# A minibinder against FlgD

The binder covers a surface of the basal-body rod modification protein FlgD, from Rhodobacterales, where helices rich in leucine and aromatic residues lie beside a group of strands with exposed backbone and several acidic side chains. It is 63 residues long and meets this surface with three strands and a helix. All structures and effects described here come from computation, and none has been confirmed by experiment.

Target sequence: MTTPVTGTNPTSSSVFTSSSGGSSASGITSDFETFLRLLTTQATNQDPLEPLDSTEYASQLAQFSMVEQQVQGNELLQGLQSQLALSAMSTVTQWVGLEARAPVAGYFDGATPIVVSPNPDETADDVRLVIEDSEGNVVNDLRLPVSTDNYEWDGRDSDGDLVAVGNYTFSLENYRNEEVLTKSTPEVYGRIRETQFVNNEVVLIMDGGSAINSTDVTALRDPAA

Starting binder sequence: MRRREPFPLFVYDKGNGTYVFMLMYRDDDGDIVLRKYKFPPERLPEALAEFLREFLRLRREPR

Predicted starting complex, target first:
């Protein structure tokens, strides 16, 4: 690809102007294709790569750093991003049915508590969890401990009545000396209902229909027994 | 049971302009652990090498 003219940088040029680098670049491209194949077959669980010497193969891949700029911004890089997304789709399919923790609306099914993972500001002395329905109405406003411990919301509003089935938005308001420091979106656990491939990104559809990027997930767990 | 190693995830996060590498596995107590690493695009070769090393290690038969 790059048949660069004799460069201004002698160190790079001395390695670089050997057009036998075409052989070298061809070898690197072949290793890259091998890597892509390994990546795309990862979901099969078939034919372990024994006796593949992982240290030796990893050393060969480390030499990719020596040609990084040849790959960046070209068709191979764009192809890599597409293949990574397809491989990731295969992997996250195994997440369906698990609970993911992410900054997203929580779905209340009428009975099961929503588990909230708060992220209080380190300097806060008072923390409030504000819960809103899908229309933006505040249904509850709770004081929480200044702690990262999980909180289970039982689906009851400030009057103690059970709220409607649906999605609810959580906000964490951090206070110091009765002044608002920050507001943030706490993470909640939600069950992964399905995965979708959208615009070269892997999207998780949660119970209740909320969508998140797979990269927004910060924890996974088995569903409540 | 103890040999169900999770497949690693490696994607490009368009919103942040970073590559994201995630490992999901079960610890000795059976709890799911998720480790997430982010790499800027200029460190992609290093990220690929680390991802492949972990992928191959996770796919080996345990001793």
């Amino acid at each position: 690809m790059t048949t660069p003219v004799t460069g201004t940088n002698p160190t790079s040029s001395s390695v670089f102007t050997s057009s036998s680098g075409g052989s070298s670049a061809s070898g690197i491209t072949s290793d890259f294709e091998t890597f892509l194949r390994l990546l795309t077959t990862q979901a099969t669980n078939q034919d372990p790569l024994e006796p593949l010497d992982s240290t030796e193969y990893a050393s060969q891949l480390a030499q990719f750093s020596m040609v990084e700029q040849q790959v960046q911004g070209n068709e191979l890089l764009q192809g890599l991003q597409s293949q990574l997304a397809l491989s990731a789709m295969s992997t996250v399919t195994q997440w369906v049915g698990l609970e993911a923790r992410a900054p997203v609306a929580g779905y209340f099914d009428g009975a099961t508590p929503i588990v909230v993972s708060p992220n209080p500001d380190e300097t806060a002395d008072d923390v409030r969890l504000v819960i809103e329905d899908s229309e933006g109405n505040v249904v509850n406003d709770l004081r929480l401990p200044v702690s990262t411990d999980n909180y289970e919301w039982d689906g009851r509003d400030s009057d103690g009545d059970l709220v409607a089935v649906g999605n609810y938005t959580f906000s964490l308001e951090n206070y110091r000396n009765e002044e608002v420091l920050t507001k943030s979106t706490p993470e909640v656990y939600g069950r992964i209902r399905e995965t979708q491939f959208v615009n070269n990104e892997v999207v998780l559809i949660m119970d209740g229909g909320s969508a998140i990027n797979s990269t927004d997930v910060t924890a996974l767990r088995d569903p409540a027994a | 049971m103890r040999r169900r190693e999770p497949f690693p995830l490696f994607v490009y996060d368009k919103g942040n302009g970073t590559y994201v590498f995630m490992l999901m596995y079960r610890d000795d107590d059976g709890d799911i652990v998720l480790r997430k690493y982010k790499f800027p695009p200029e460190r992609l070769p290093e990220a690929l090498a680390e991802f492949l090393r972990e992928f191959l290690r996770l796919r080996r038969e345990p001793r």

Each variant is made from the current lead, the best design so far, and is compared with it. Mutations always refer to the binder.

## The face toward the target's helices

Y12S with R53M is predicted to be damaging. Binder Tyr12 rests against target Gln81, whereas serine hydrogen-bonds to target Asn200, including a backbone-to-backbone bond. Binder Met53 reaches target Ala58, where arginine has no stable partner. The binder also shifts, and its Phe7 leaves target Gln42 and Ala43, so the new contacts may not repay the lost packing.

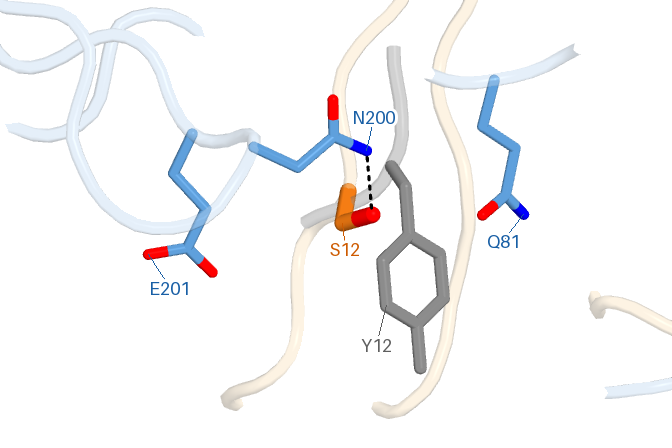
Y12S beside target Gln81, Asn200 and Glu201, with the old side chain gray, the new one orange and target residues blue. Dashes in these pictures mark polar contacts in a single prediction; a bond that most other predictions lack is treated as absent in the text.

P8N and P45H together are expected to reduce affinity sharply. In the current lead, Pro8 only grazes target Thr91, while Pro45 in the binder's helix sits against target Ser65 and Glu68. The variant cannot be placed reliably on the target. Histidine may be too bulky for that spot, but either mutation could be responsible.

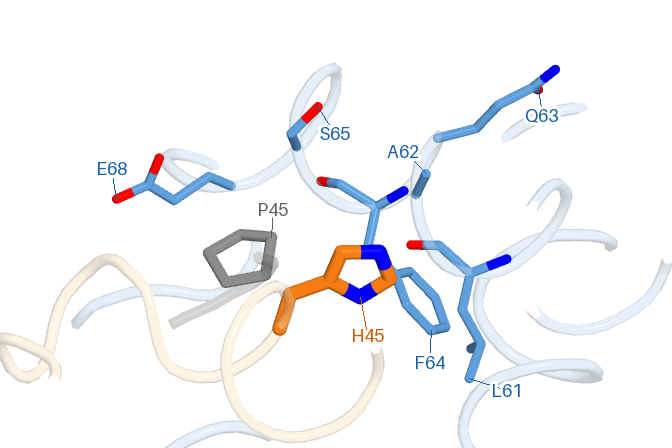
P45H superimposed on the earlier pose, near target Leu61, Phe64, Ser65 and Glu68.

For R53Y with E61S, the prediction is reduced affinity. Neither position holds a lasting contact with the target before or after mutation. The binder moves, separating its Phe7 from target Ala43, its Leu34 from target Thr218 and its Pro45 from target Ser65. The contacts do not explain why it moves.

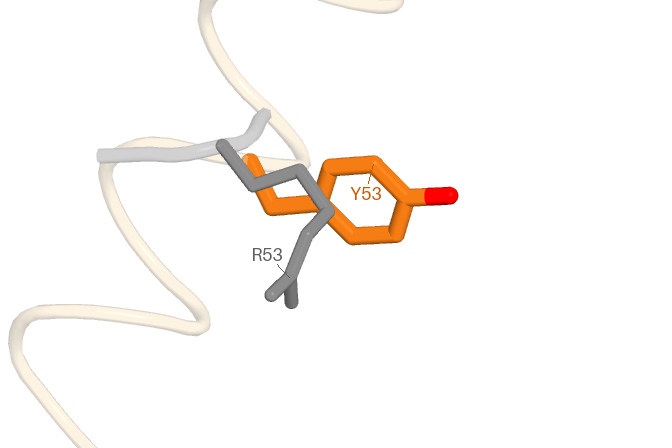
R53Y with the old binder overlaid on the new pose and no target residue close enough to draw.

Y19F, in the second strand, is predicted to be advantageous. Binder Tyr19 hydrogen-bonds to target Gln81 and lies against both that residue and target Leu84. Phenylalanine gives up the bond, keeps Leu84 and meets target Leu77, which suggests that this leucine-rich patch suits a fully nonpolar ring. As the pose adjusts, binder Phe10 gains target Leu36 and binder Met22 gains target Thr215, although some packing is lost elsewhere. This variant becomes the current lead.

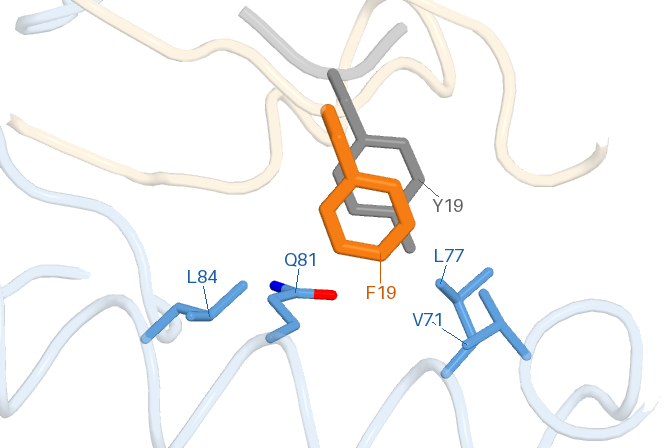
Y19F among target Val71, Leu77, Gln81 and Leu84.

## The binder's sheet and adjoining loops

Combining K14R with M24L is predicted to be strongly damaging. Binder Lys14 touches target Gln81 and Glu201, hydrogen-bonds to the backbone of target Asn199, and bonds through its own backbone to Glu201. In a shifted pose, arginine keeps only the Glu201 contacts. Binder Leu24 meets target Trp95 and Leu220 just as methionine does. The visible losses point toward position 14, but the two mutations are not separated.

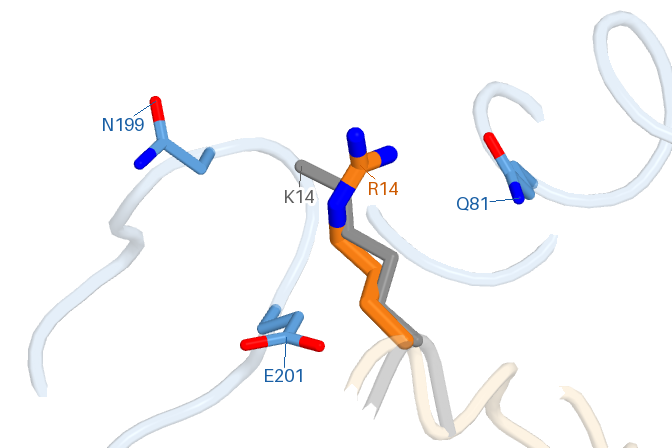
K14R next to target Gln81, Asn199 and Glu201.

On its own, D31E is expected to reduce affinity. Neither acidic side chain makes a consistent target contact from this third-strand position. Elsewhere, binder Met22 gains target Trp95 and binder Leu34 gains target Val217, while the backbone of binder Lys14 loses its hydrogen bond to target Glu201. That loss may matter, but its link to the mutation is unclear.

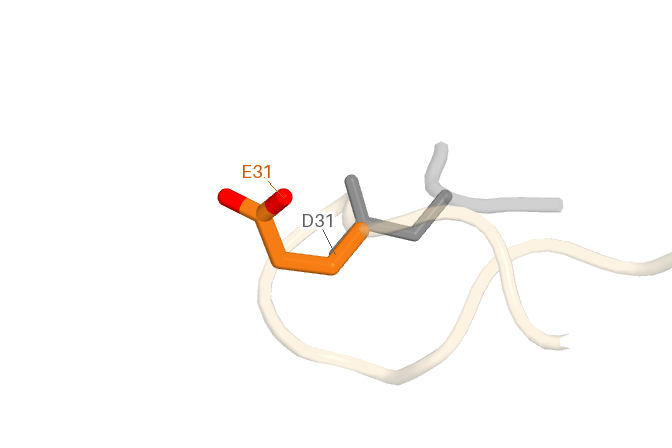
D31E, with no target residue near enough to be shown.

Pairing P6V with D31E is expected to enhance affinity. Binder Pro6 brushes target Ala43, whereas neither Val6 nor Glu31 settles against the target. Binder Arg59 gains a hydrogen bond to the backbone of target Gln42, and binder Met22 again meets target Trp95. Because D31E alone is unfavorable, the benefit appears to come from P6V, at least in this combination. Removing proline's backbone constraint may let the binder seat itself better. Both mutations are carried forward.

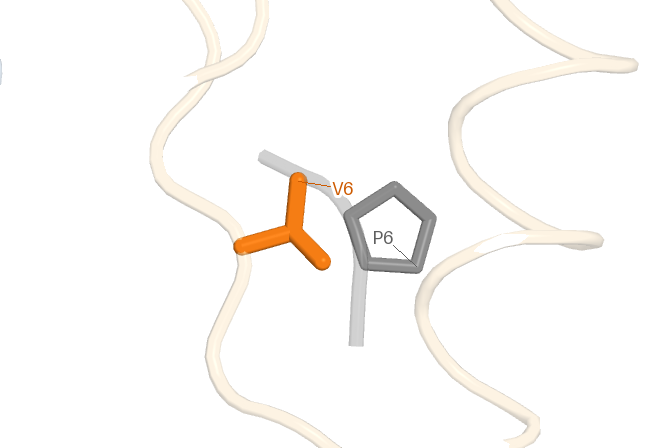
P6V, with no target residue within drawing distance.

D13I with F51G is predicted to be severely damaging. In the current lead, Asp13 contacts and hydrogen-bonds to target Thr215, despite the nearby negative charge of target Glu201, and binder Phe51 leans on target Leu39. No dependable binding pose emerges for the variant. Isoleucine cannot make a side-chain hydrogen bond, while glycine removes an aromatic ring and tends to destabilize helices, so both are plausible causes.

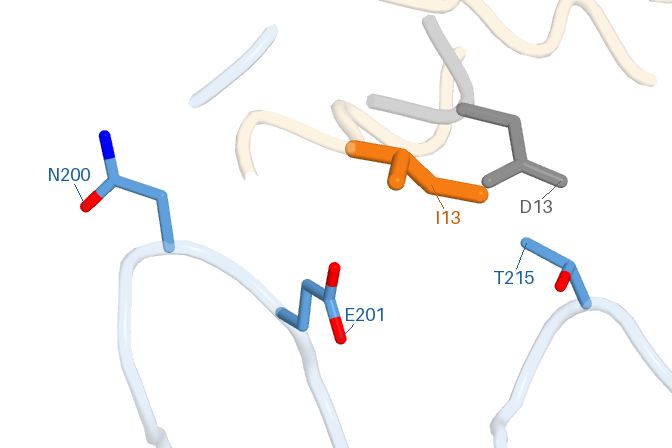
D13I near target Asn200, Glu201 and Thr215.

Reduced affinity is expected from K14I. Lysine's contacts with target Asn199 and Glu201 give way to isoleucine packing against target Gln78 and Gln81. The binder shifts and finds new contacts, including a hydrogen bond from its Glu31 to target Tyr189, but its Asp13 parts from target Thr215. Both replacements of Lys14 lose the bond to Asn199, suggesting that lysine's amino group helps position the loop in these designs.

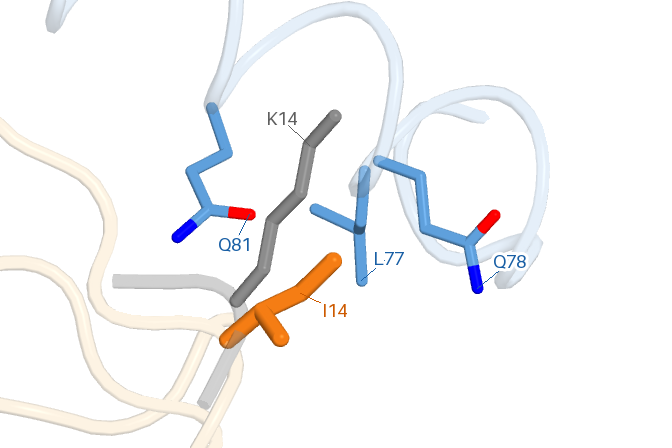
K14I near target Leu77, Gln78 and Gln81, with the old binder overlaid on the new pose.

## Contacts along the binder's helix and strands

G15W plus R59K is expected to reduce affinity greatly. Binder Gly15 lies at the fringe of target Glu201, and binder Arg59 rests on target Gln42 while bonding to its backbone. The variant's position on the target is too uncertain to assign contacts. Tryptophan may crowd or strain a loop suited to glycine, and lysine may not reproduce arginine's bonding geometry.

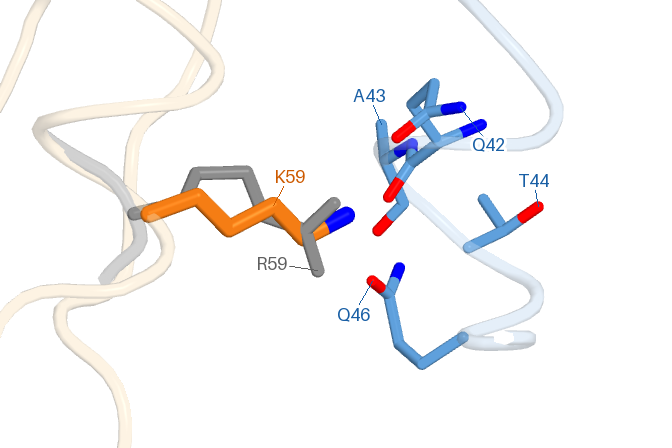
R59K superimposed on the earlier pose, beside target Gln42, Ala43, Thr44 and Gln46.

The variant carrying L9H and K36I is predicted to be highly damaging. Binder Leu9 nestles among target Ala88, Val92 and Trp95, and binder Lys36 hydrogen-bonds to the backbone of target Thr215 and Val217. With both replaced, no trustworthy complex is obtained. A polar ring probably suits the nonpolar patch poorly, and isoleucine has no side-chain donor to offer the backbone, but their separate costs are unknown.

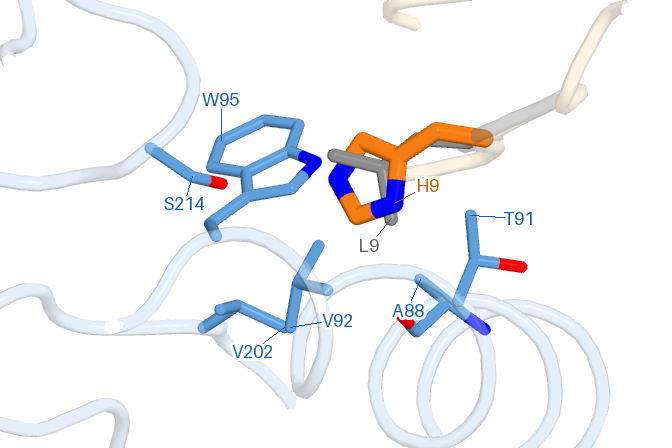
L9H among target Ala88, Thr91, Val92 and Trp95.

F51Y with R59N is expected to reduce affinity. Binder Tyr51 retains phenylalanine's contact with target Leu39. The shorter Asn59 loses arginine's hydrogen bond and only skims target Gln42 and Pro48. Lost reach at position 59 is the more evident explanation, although the added hydroxyl at position 51 could also carry a cost.

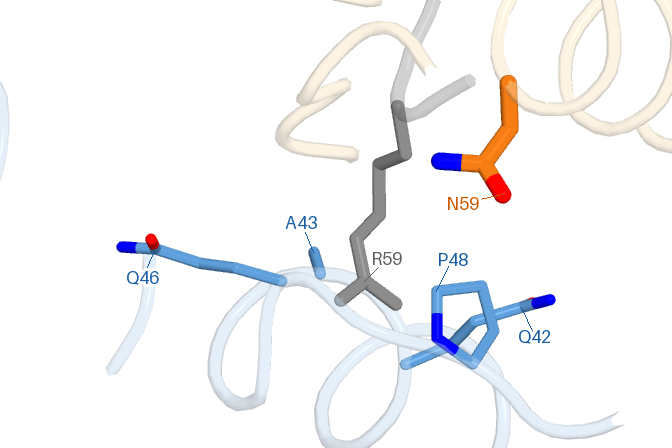
R59N near target Gln42, Ala43, Gln46 and Pro48.

Together, V11L and P45V are predicted to be advantageous. Binder Val11 makes only glancing contact with its target neighbors, whereas the longer leucine fits against target Ala88 and Thr215. In the helix, Pro45 contacts target Ser65, and valine instead contacts target Glu68. Binder Pro8, Leu9 and Tyr12 gain target Thr40, Thr91 and Leu77, respectively, while the losses include the backbone bond from binder Lys14 to target Glu201. Better filling of a gap and a less constrained helix may each contribute. Both mutations enter the current lead.

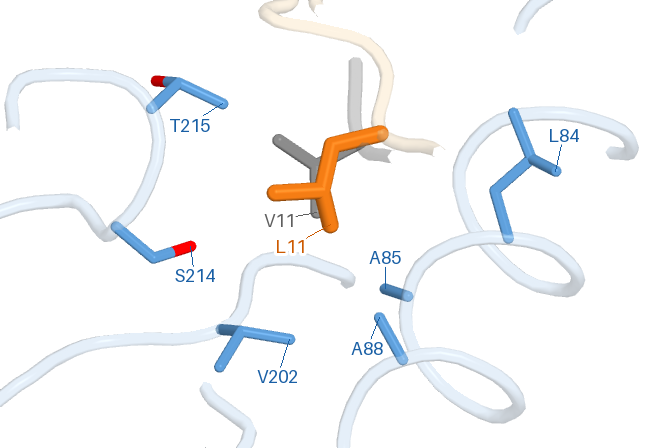
V11L surrounded by target Leu84, Ala88, Val202, Ser214 and Thr215.

R4G with A49V is predicted to be tolerated, with essentially no change. Binder position 4 has no persistent target partner in either form, and position 49 remains at the margin of target Leu61. Binder Met24 gains a contact with target Trp95 without a clear benefit, so neither mutation is kept.

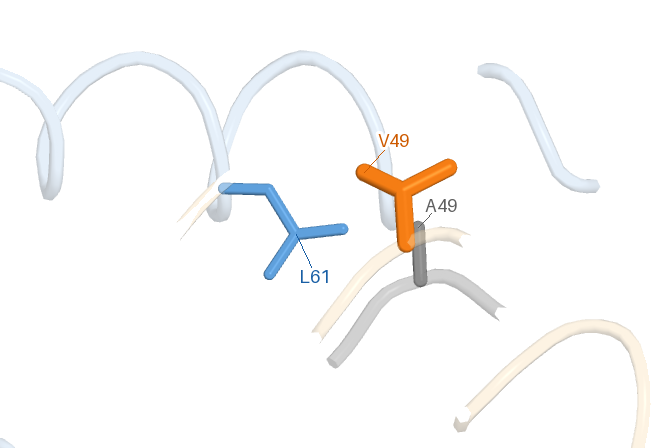
A49V beside target Leu61.

D13L combined with V20T is expected to reduce affinity steeply. Binder Asp13 and Val20 both lie against target Thr215, with the aspartate close to acidic target Glu201 and Asp216. Leucine removes that possible repulsion, yet the variant has no reliable pose. Both hydrophobic replacements of Asp13 share this result, hinting that polarity matters there, but each comes with another mutation. Here, threonine also adds a hydroxyl to a nonpolar side chain used for packing.

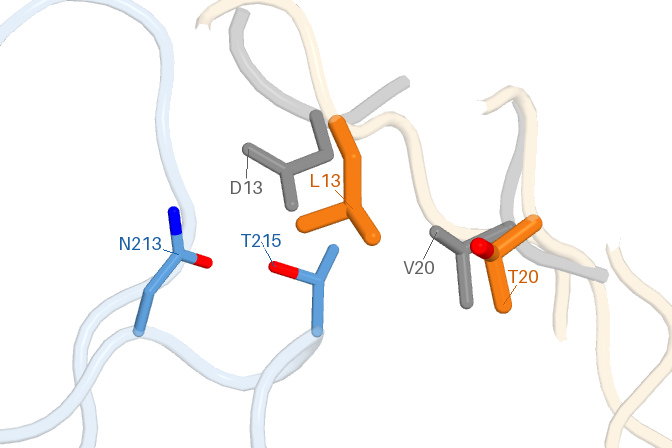
D13L and V20T superimposed on the earlier pose, near target Asn213 and Thr215.

## The whole interface

The best design carries P6V, V11L, Y19F, D31E and P45V. It is predicted to bind far better than the starting design, and its interface is modelled with confidence.

Final binder sequence: MRRREVFPLFLYDKGNGTFVFMLMYRDDDGEIVLRKYKFPPERLVEALAEFLREFLRLRREPR

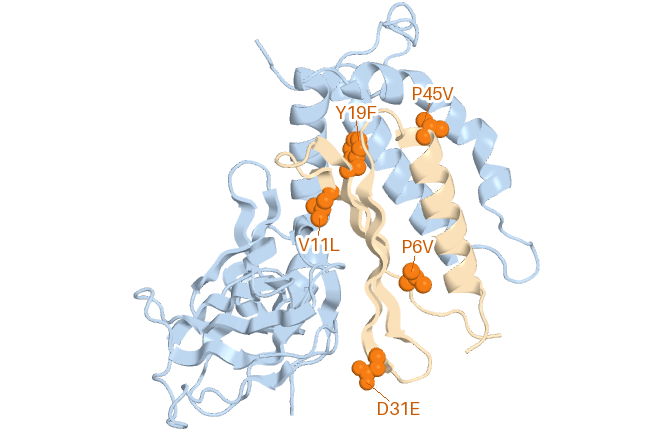
The final complex, with the target pale blue, the binder pale orange and side chains that differ from the start shown as orange spheres.

The predictions favor a broad nonpolar face against the target's helices. Binder Phe19 covers target Leu77, Leu80 and Leu84 and does better without a hydroxyl. Leucines at binder positions 9 and 11 fill the region around target Ala88, Val92 and Trp95. From the binder's helix, Leu44, Leu48 and Leu52 cover target Phe32, Leu36, Leu39 and Tyr57, and Val45 meets target Glu68.

Toward the target's strands, the favored design mixes packing with polar contacts. Binder Val20, Met22, Met24, Ile32 and Leu34 supply nonpolar side chains around target Thr215 and Leu220. Binder Lys36 donates hydrogen bonds to the target backbone, and binder Arg26 forms a salt bridge with target Asp222.

The predictions also favor keeping binder Lys14 and, less certainly, Asp13 and Arg59, even though their earlier hydrogen bonds do not persist in the final model. They argue against putting polar groups into nonpolar patches, making polar contact residues hydrophobic, adding bulk at binder Gly15 or replacing binder Phe51 with glycine, though most of these cautions rest on paired mutations.